# Substitutions in a minibinder against an SHSP domain-containing protein

The target is an SHSP domain-containing protein from Chromadorea.

Target sequence: MSKIAITHDSTTWDWPLQSHDGVVQVQSTGDKFEVKLDVQFFSPNEIEVKVNGQELHIHCRHESRTDEHGTIAREIHRTYKLPSDVDVSTVKSHLTARGLLNITAQKQK

Starting binder sequence: GIRVRRYKLGNVNLYLFEDVDTNKYEAILEKDGRFYPLIYFVADPYYLYWYVKIKIGNEIFEVYIDVYQLGENEFLVKVRLRKLPQ

Predicted complex (target, then binder):
């Protein structure tokens, strides 16, 4: 299982906005695979991206804290099955300041 | 349009909102009149499942969301809600 480093834009990370624009987008073309995930509740150090075979695992956890919904702790694990023609060694991820996790990979050949 | 499904466990409700035109989903847990957004997602063949564990006070709730493809752009989304023992 390989841990994928998460790049992000700055040290001025704001806690994610609670908006409904967190649509997941999946794009699979002849050359590329891309998925965009709304991880609006989590900062970069609370998100872990791993690849195991053709499975992409995203684990997010934050300890108890107060937000607009109250004082809560969350743990979320998502698993995605990557298309078989994806070169898993090219997987990389980037987290925007608004809480969008963009995961990309290139297809073989 | 928007379709809503409700899953009840005691005094807790899980609402699944579906945009039937886009296959976009939002799952929101409600307890004691408070709403806890869990996740937004799109149903598609690249996803296997979503697992969410949320702690509210001393109670821990576990939500599984499984996506099954029924056709080219047709999906069955199953939700399981349970409360973990203390």
């Amino acid at each position: 299982m390989s841990k994928i480093a998460i790049t992000h834009d700055s040290t001025t990370w704001d806690w994610p906005l609670q908006s409904h624009d967190g649509v997941v987008q999946v794009q699979s073309t002849g050359d590329k695979f891309e998925v965009k995930l709304d991880v609006q509740f989590f900062s970069p150090n609370e998100i872990e991206v791993k690849v195991n075979g053709q499975e992409l695992h995203i684990h997010c956890r934050h300890e108890s804290r107060t937000d607009e919904h109250g004082t809560i702790a969350r743990e979320i694990h998502r698993t995605y099955k990557l298309p078989s023609d994806v070169d898993v060694s090219t997987v990389k991820s980037h987290l925007t300041a608004r809480g969008l996790l963009n995961i990309t990979a290139q297809k073989q050949k | 349009g928007i379709r809503v499904r409700r899953y009840k466990l005691g005094n807790v409700n899980l609402y699944l909102f579906e945009d039937v035109d886009t296959n976009k989903y939002e799952a929101i847990l409600e307890k004691d009149g408070r709403f806890y957004p869990l996740i937004y997602f799109v149903a598609d063949p690249y996803y296997l499942y979503w697992y969410v564990k949320i702690k509210i006070g001393n109670e821990i709730f576990e939500v599984y969301i499984d996506v099954y493809q029924l056709g080219e752009n047709e999906f069955l989304v199953k939700v399981r809600l349970r409360k973990l023992p203390q």

Nothing here is measured experimentally; all structures and binding effects are computational predictions.

Variant 1. What would you expect the binder substitution Y40K to do to binding strength, if anything? Prediction: Probably nothing. Y40, on the binder's fourth strand, rests against target H20, whereas lysine only grazes target S19. The ring's contact seems to contribute little in this setting. The starting design remains the reference, the best design so far, on which each new variant is built.

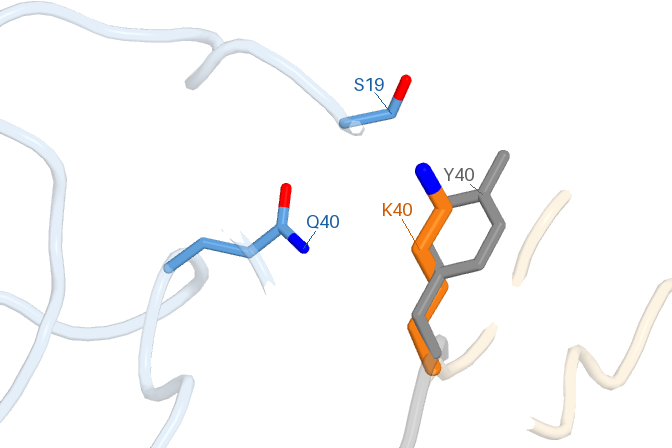
Y40K near target S19 and Q40, with the old binder laid onto the new pose, the old side chain gray, the new one orange and target residues blue. Each close-up shows one of several predicted models, with close polar atoms joined by dashes; the text counts only contacts that most of the models share.

Variant 2. Suppose V52F is dropped from the panel. Would that mean missing a better binder? Prediction: No, modelled binding declines. V52, on the binder's fifth strand, just brushes target E75, and with phenylalanine the complex cannot be modelled with confidence. The larger ring may not fit, although so light a contact does not establish the cause. V52 stays.

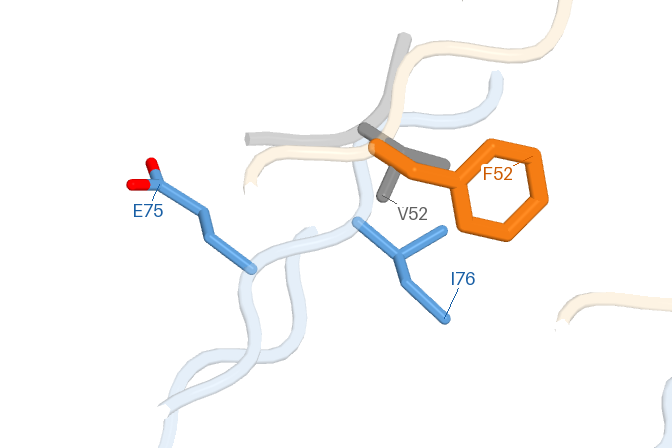
V52F with target E75 and I76.

Variant 3. Can you explain what I39E and Y47F together do to binding? Prediction: They are expected to enhance it. On the binder's fourth strand, I39 has no steady partner, while glutamate lies against target R78 and forms a salt bridge with it. In the binder's loop, Y47 skims target T79, while phenylalanine settles against the aromatic target Y80.

Elsewhere, binder Y40 gains contact with target G22 and a backbone hydrogen bond to target R78, and binder L48 reaches target E55. Charge pairing and ring packing are both plausible contributors, but this variant cannot separate them. It becomes the reference, carrying both substitutions forward.

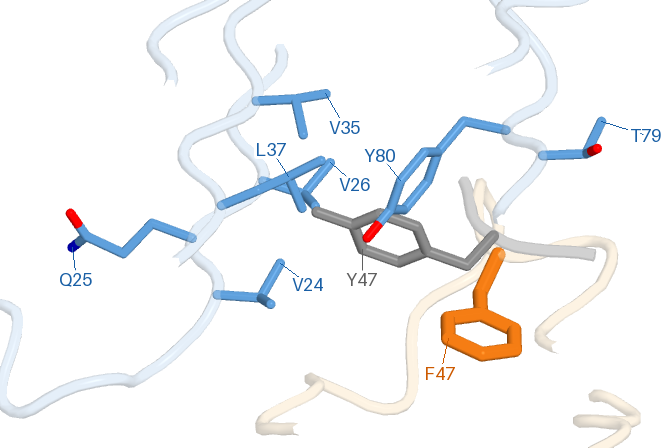
Y47F with target V24, Q25, V26, V35, L37, T79 and Y80.

Variant 4. What does E39H do to the binder's affinity for the target? Prediction: It lowers the computed affinity. Histidine still lies against target R78, but a hydrogen bond replaces glutamate's salt bridge. Between these two polar side chains, the negatively charged one probably suits arginine better, which need not mean that the position requires a charge. The reference keeps E39.

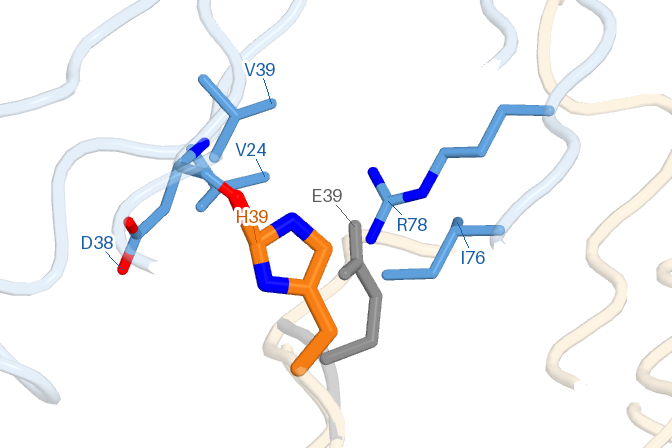
E39H with target V24, D38, V39, I76 and R78.

Variant 5. Does F41Y make the binder–target association less stable? Prediction: Yes, the modelled association is far less stable. F41, on the binder's fourth strand, lightly touches target V24 and R78, and the tyrosine variant has no reliable bound arrangement. The added hydroxyl could be costly to bury, but these sparse contacts do not explain so large a loss. F41 stays.

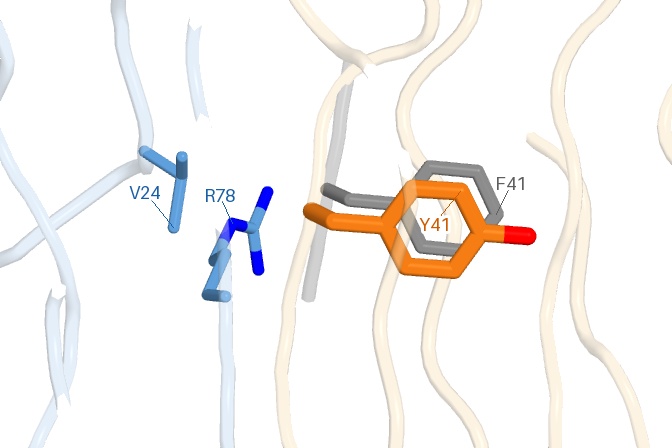
F41Y with target V24 and R78.

Variant 6. Does L48S bring about stronger binding than the reference has? Prediction: No, predicted binding weakens. L48, on the binder's fifth strand, sits against target E55, T79, Y80 and K81, and its backbone hydrogen-bonds to that of T79. Serine keeps only the Y80 contact. A small polar side chain apparently cannot cover the surface that leucine does, and L48 is retained.

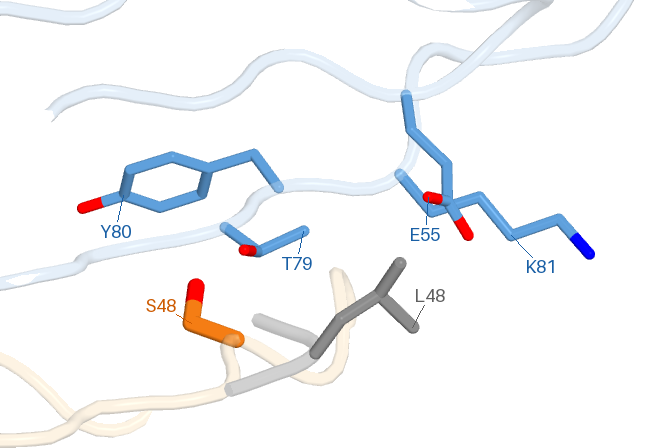
L48S with target E55, T79, Y80 and K81.

Variant 7. What effect, if any, would you expect Y46I to have on binding strength? Prediction: It probably weakens it greatly. From the binder's loop, Y46 contacts target V26, S28, F33 and P83 and shares a backbone hydrogen bond with target K81. With isoleucine, no convincing complex emerges. A broad ring may suit this largely nonpolar patch better than a short branched chain. The reference keeps Y46.

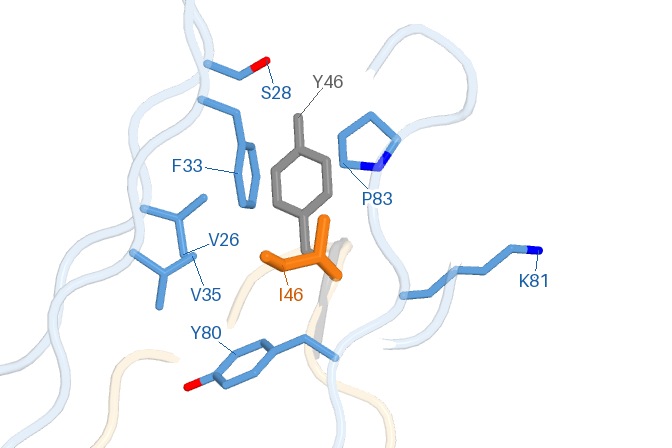
Y46I with target V26, S28, F33, V35, Y80, K81 and P83.

Variant 8. Would leaving Y49H out of the panel mean missing a better binder? Prediction: No, it is expected to bind about the same. Both residues, on the binder's fifth strand, make the same backbone hydrogen bond with target T79. That link uses no side-chain atoms, which probably explains the tolerance. The reference is unchanged.

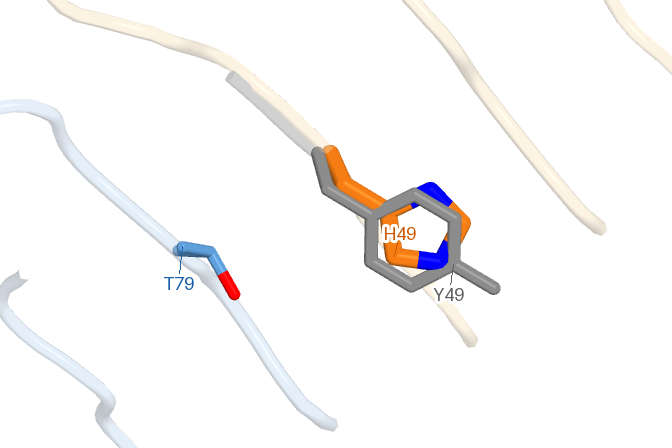
Y49H with target T79.

Variant 9. What happens to binding when Y40K and Y46I are combined? Prediction: Modelled binding is impaired. Binder Y40 contacts target G22 and V24 and makes a backbone hydrogen bond to target R78; lysine instead touches target V23 and hydrogen-bonds to the backbone of target H20. Binder I46 keeps target V26, F33, P83 and the backbone bond to K81, loses S28, and adds packing against Y80 and K81. Binder L48 loses target E55.

Isoleucine can therefore occupy the patch in this model, yet the pair still falls short, and the loss cannot be divided between them. Neither substitution is kept.

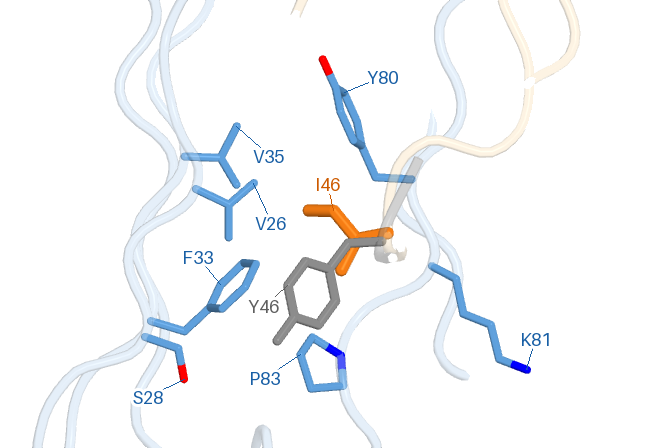
Y46I in the double variant, with target V26, S28, F33, V35, Y80, K81 and P83.

Variant 10. What does L48Q do to affinity for the target? Prediction: It lowers the predicted affinity. Glutamine preserves leucine's backbone bond to target T79 and its contacts with target T79, Y80 and K81, losing only E55. Since both serine and the longer glutamine fall short, leucine's nonpolar character probably matters along with its size. L48 stays.

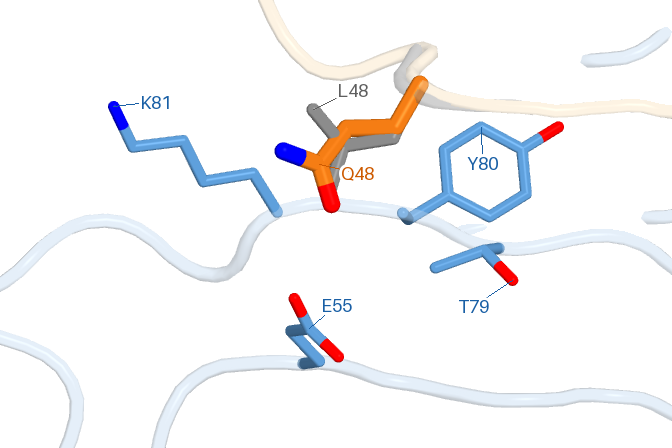
L48Q with target E55, T79, Y80 and K81.

Variant 11. Does V42R make the association less stable? Prediction: Yes, its computed stability falls. At this position on the binder's fourth strand, valine and arginine alike just graze target V24, and binder Y49 even gains contact with target T79. The contacts do not explain the decline, though a long charged side chain may be unwelcome beside a nonpolar one. V42 is retained.

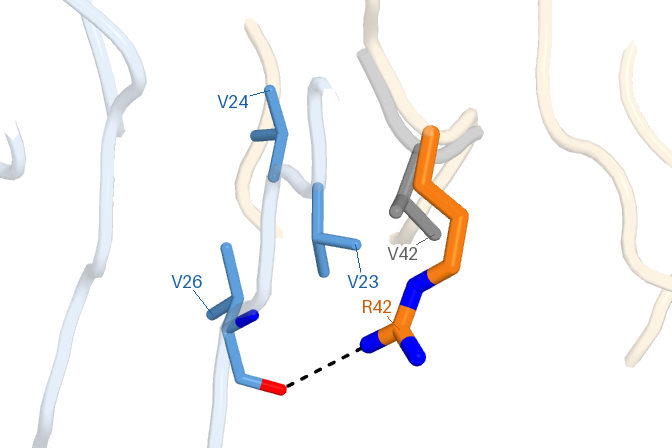
V42R with target V23, V24 and V26.

Variant 12. Does I56R give stronger binding than the reference? Prediction: No, modelled binding weakens sharply. I56, on the binder's fifth strand, has only a glancing contact with target T71, yet the arginine variant cannot be placed reliably. Losing that contact hardly accounts for the effect; the charge might instead disturb the binder's own packing. I56 stays.

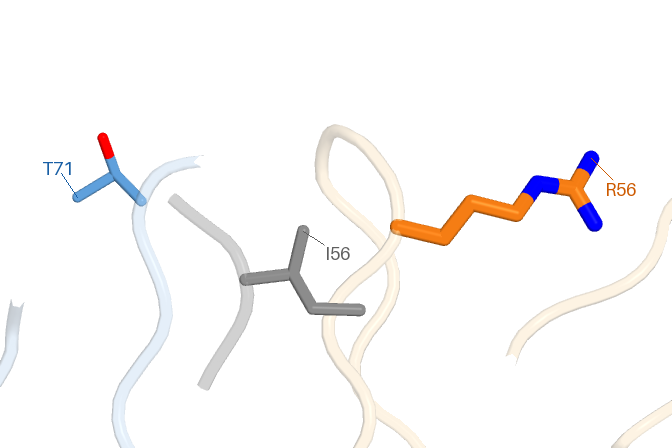
I56R near target T71, with the variant laid onto the earlier design's pose.

Variant 13. What, if anything, would you expect F47W to do to binding strength? Prediction: Probably nothing. Binder F47 rests against target Y80, whereas tryptophan only brushes target T79 and Y80. Binder Y49 gains contact with target H77, while binder E39 loses its packing against target R78. These shifts may offset one another. The reference keeps F47.

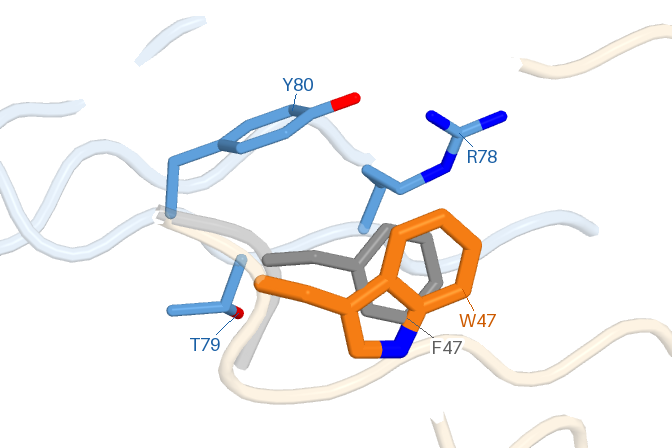
F47W with target R78, T79 and Y80.

Variant 14. Suppose the pair Y40A and I54A is dropped from the panel. Would a better binder be missed? Prediction: No, predicted binding declines. Binder A40 keeps the backbone bond to target R78 but loses tyrosine's contacts with target G22 and V24. On the binder's fifth strand, A54 touches target I72, as isoleucine does. Binder R34 and Y36 gain contact with target G70, and binder P37 with target F41. Reduced side-chain surface may outweigh those gains, but neither substitution can be blamed alone, and neither is kept.

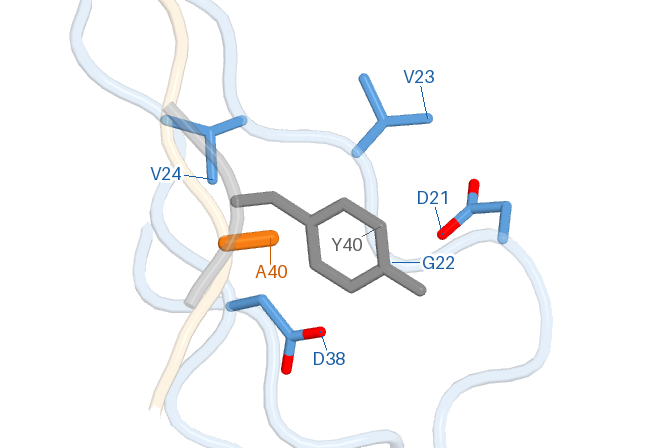
Y40A with target D21, G22, V23, V24 and D38.

Variant 15. Can you explain what Y46L does to binding? Prediction: It is expected to impair it severely. Tyrosine spans target V26, S28, F33 and P83, while leucine yields no dependable model of the complex. Together with the isoleucine variants, this suggests that hydrophobicity alone is insufficient. The ring's shape, its reach or its hydroxyl may matter, and Y46 stays.

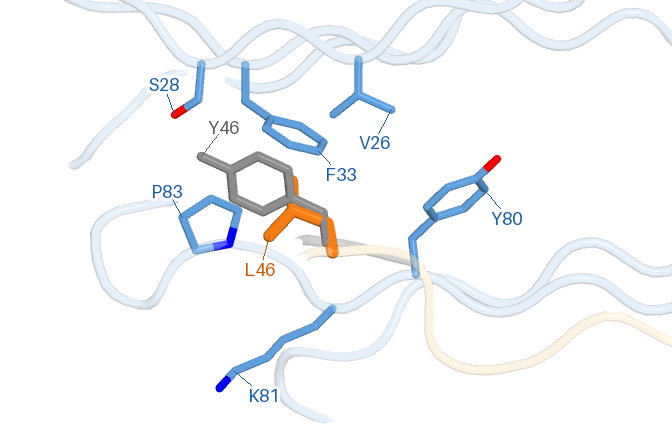
Y46L with target V26, S28, F33, Y80, K81 and P83.

Variant 16. What does Y36K do to the binder's affinity? Prediction: It greatly lowers the computed affinity. Y36, on the binder's fourth strand, lies against target H69 and I72, and with lysine the binding arrangement becomes uncertain. A flexible charged chain is probably a poor replacement for a flat ring against these residues. Y36 is retained.

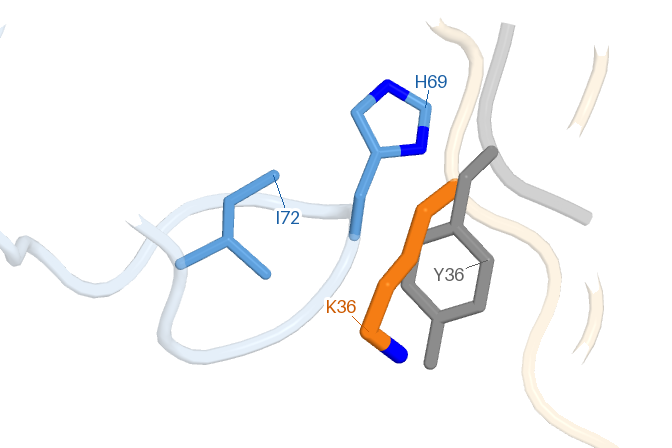
Y36K with target H69 and I72.

Variant 17. Does W50A make the association less stable? Prediction: No, the modelled association becomes more stable. On the binder's fifth strand, both tryptophan and alanine contact target R78. With alanine, neighboring binder Y49 gains a hydrogen bond and packing with target T79. Removing the bulky ring may let the paired strands settle together more comfortably. This variant becomes the reference.

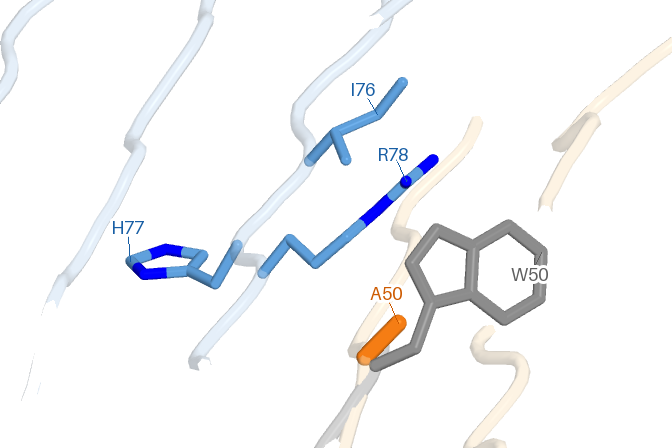
W50A with target I76, H77 and R78.

Variant 18. Does K53A bring about stronger binding than the reference has? Prediction: No, predicted binding roughly matches it. K53, on the binder's fifth strand, meets target E75 through packing, a salt bridge and a backbone hydrogen bond. Alanine keeps only the backbone bond. The salt bridge seems to add little, as is common when water competes for the charges. K53 stays.

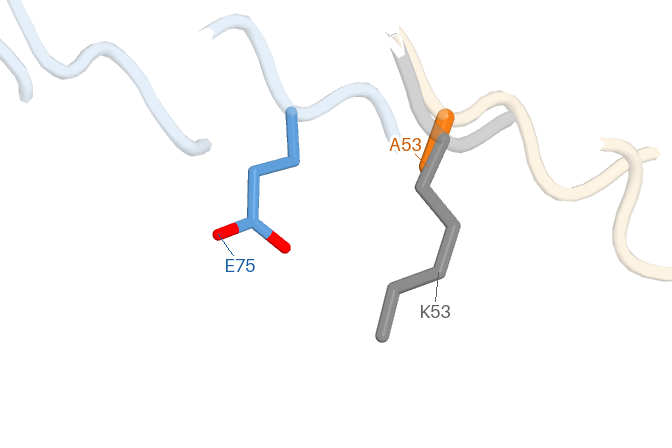
K53A with target E75.

Variant 19. What would you expect E39I to do to binding strength, if anything? Prediction: It probably strengthens it. In the reference, binder E39 offers only a salt bridge to target R78. Isoleucine nestles against both target I76 and R78, although binder Y40 loses contact with target V24. Nonpolar packing appears to be worth more here than the charge pair. The same isoleucine has no steady contact in the starting design, so its value may depend on binder F47, A50 or both. This variant becomes the reference.

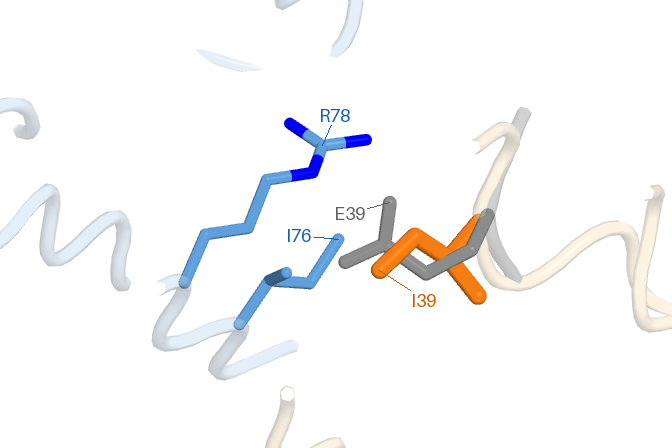
E39I with target I76 and R78.

The best design overall is variant 19, which is predicted to bind far better than the start and has a confidently modelled interface. Because position 39 returns to isoleucine, it differs from the start only by Y47F and W50A.

Final binder sequence: GIRVRRYKLGNVNLYLFEDVDTNKYEAILEKDGRFYPLIYFVADPYFLYAYVKIKIGNEIFEVYIDVYQLGENEFLVKVRLRKLPQ

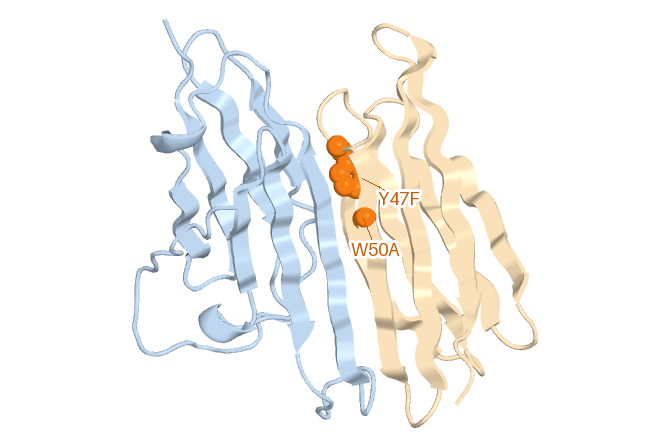
The whole final complex, with the target pale blue, the binder pale orange and the side chains that differ from the start as orange spheres.

The predictions favor a binder that pairs its backbone with the target's strand. Binder Y46 bonds to target K81, binder L48 and Y49 to target T79, and binder Y51, K53 and K55 to target H77, E75 and A73, respectively. Along this pairing, histidine at binder position 49 and alanine at 53 are tolerated in the backgrounds tried.

Around that pairing, the predictions favor aromatic and nonpolar side chains: tyrosine at 46 against target V26, S28, F33 and P83, tyrosine at 36 against target H69 and I72, and leucine at 48 against target T79 to K81. They also favor the combination of phenylalanine at 47 beside target Y80, a small residue at 50, and isoleucine at 39 against target I76 and R78.

The predictions argue against aliphatic replacements at binder position 46, polar ones at 48, positive charges at 36, 42 or 56, and trimming 40 and 54 together. They also disfavor tyrosine at 41 and phenylalanine at 52, so a binder position with little target contact is not necessarily free to change.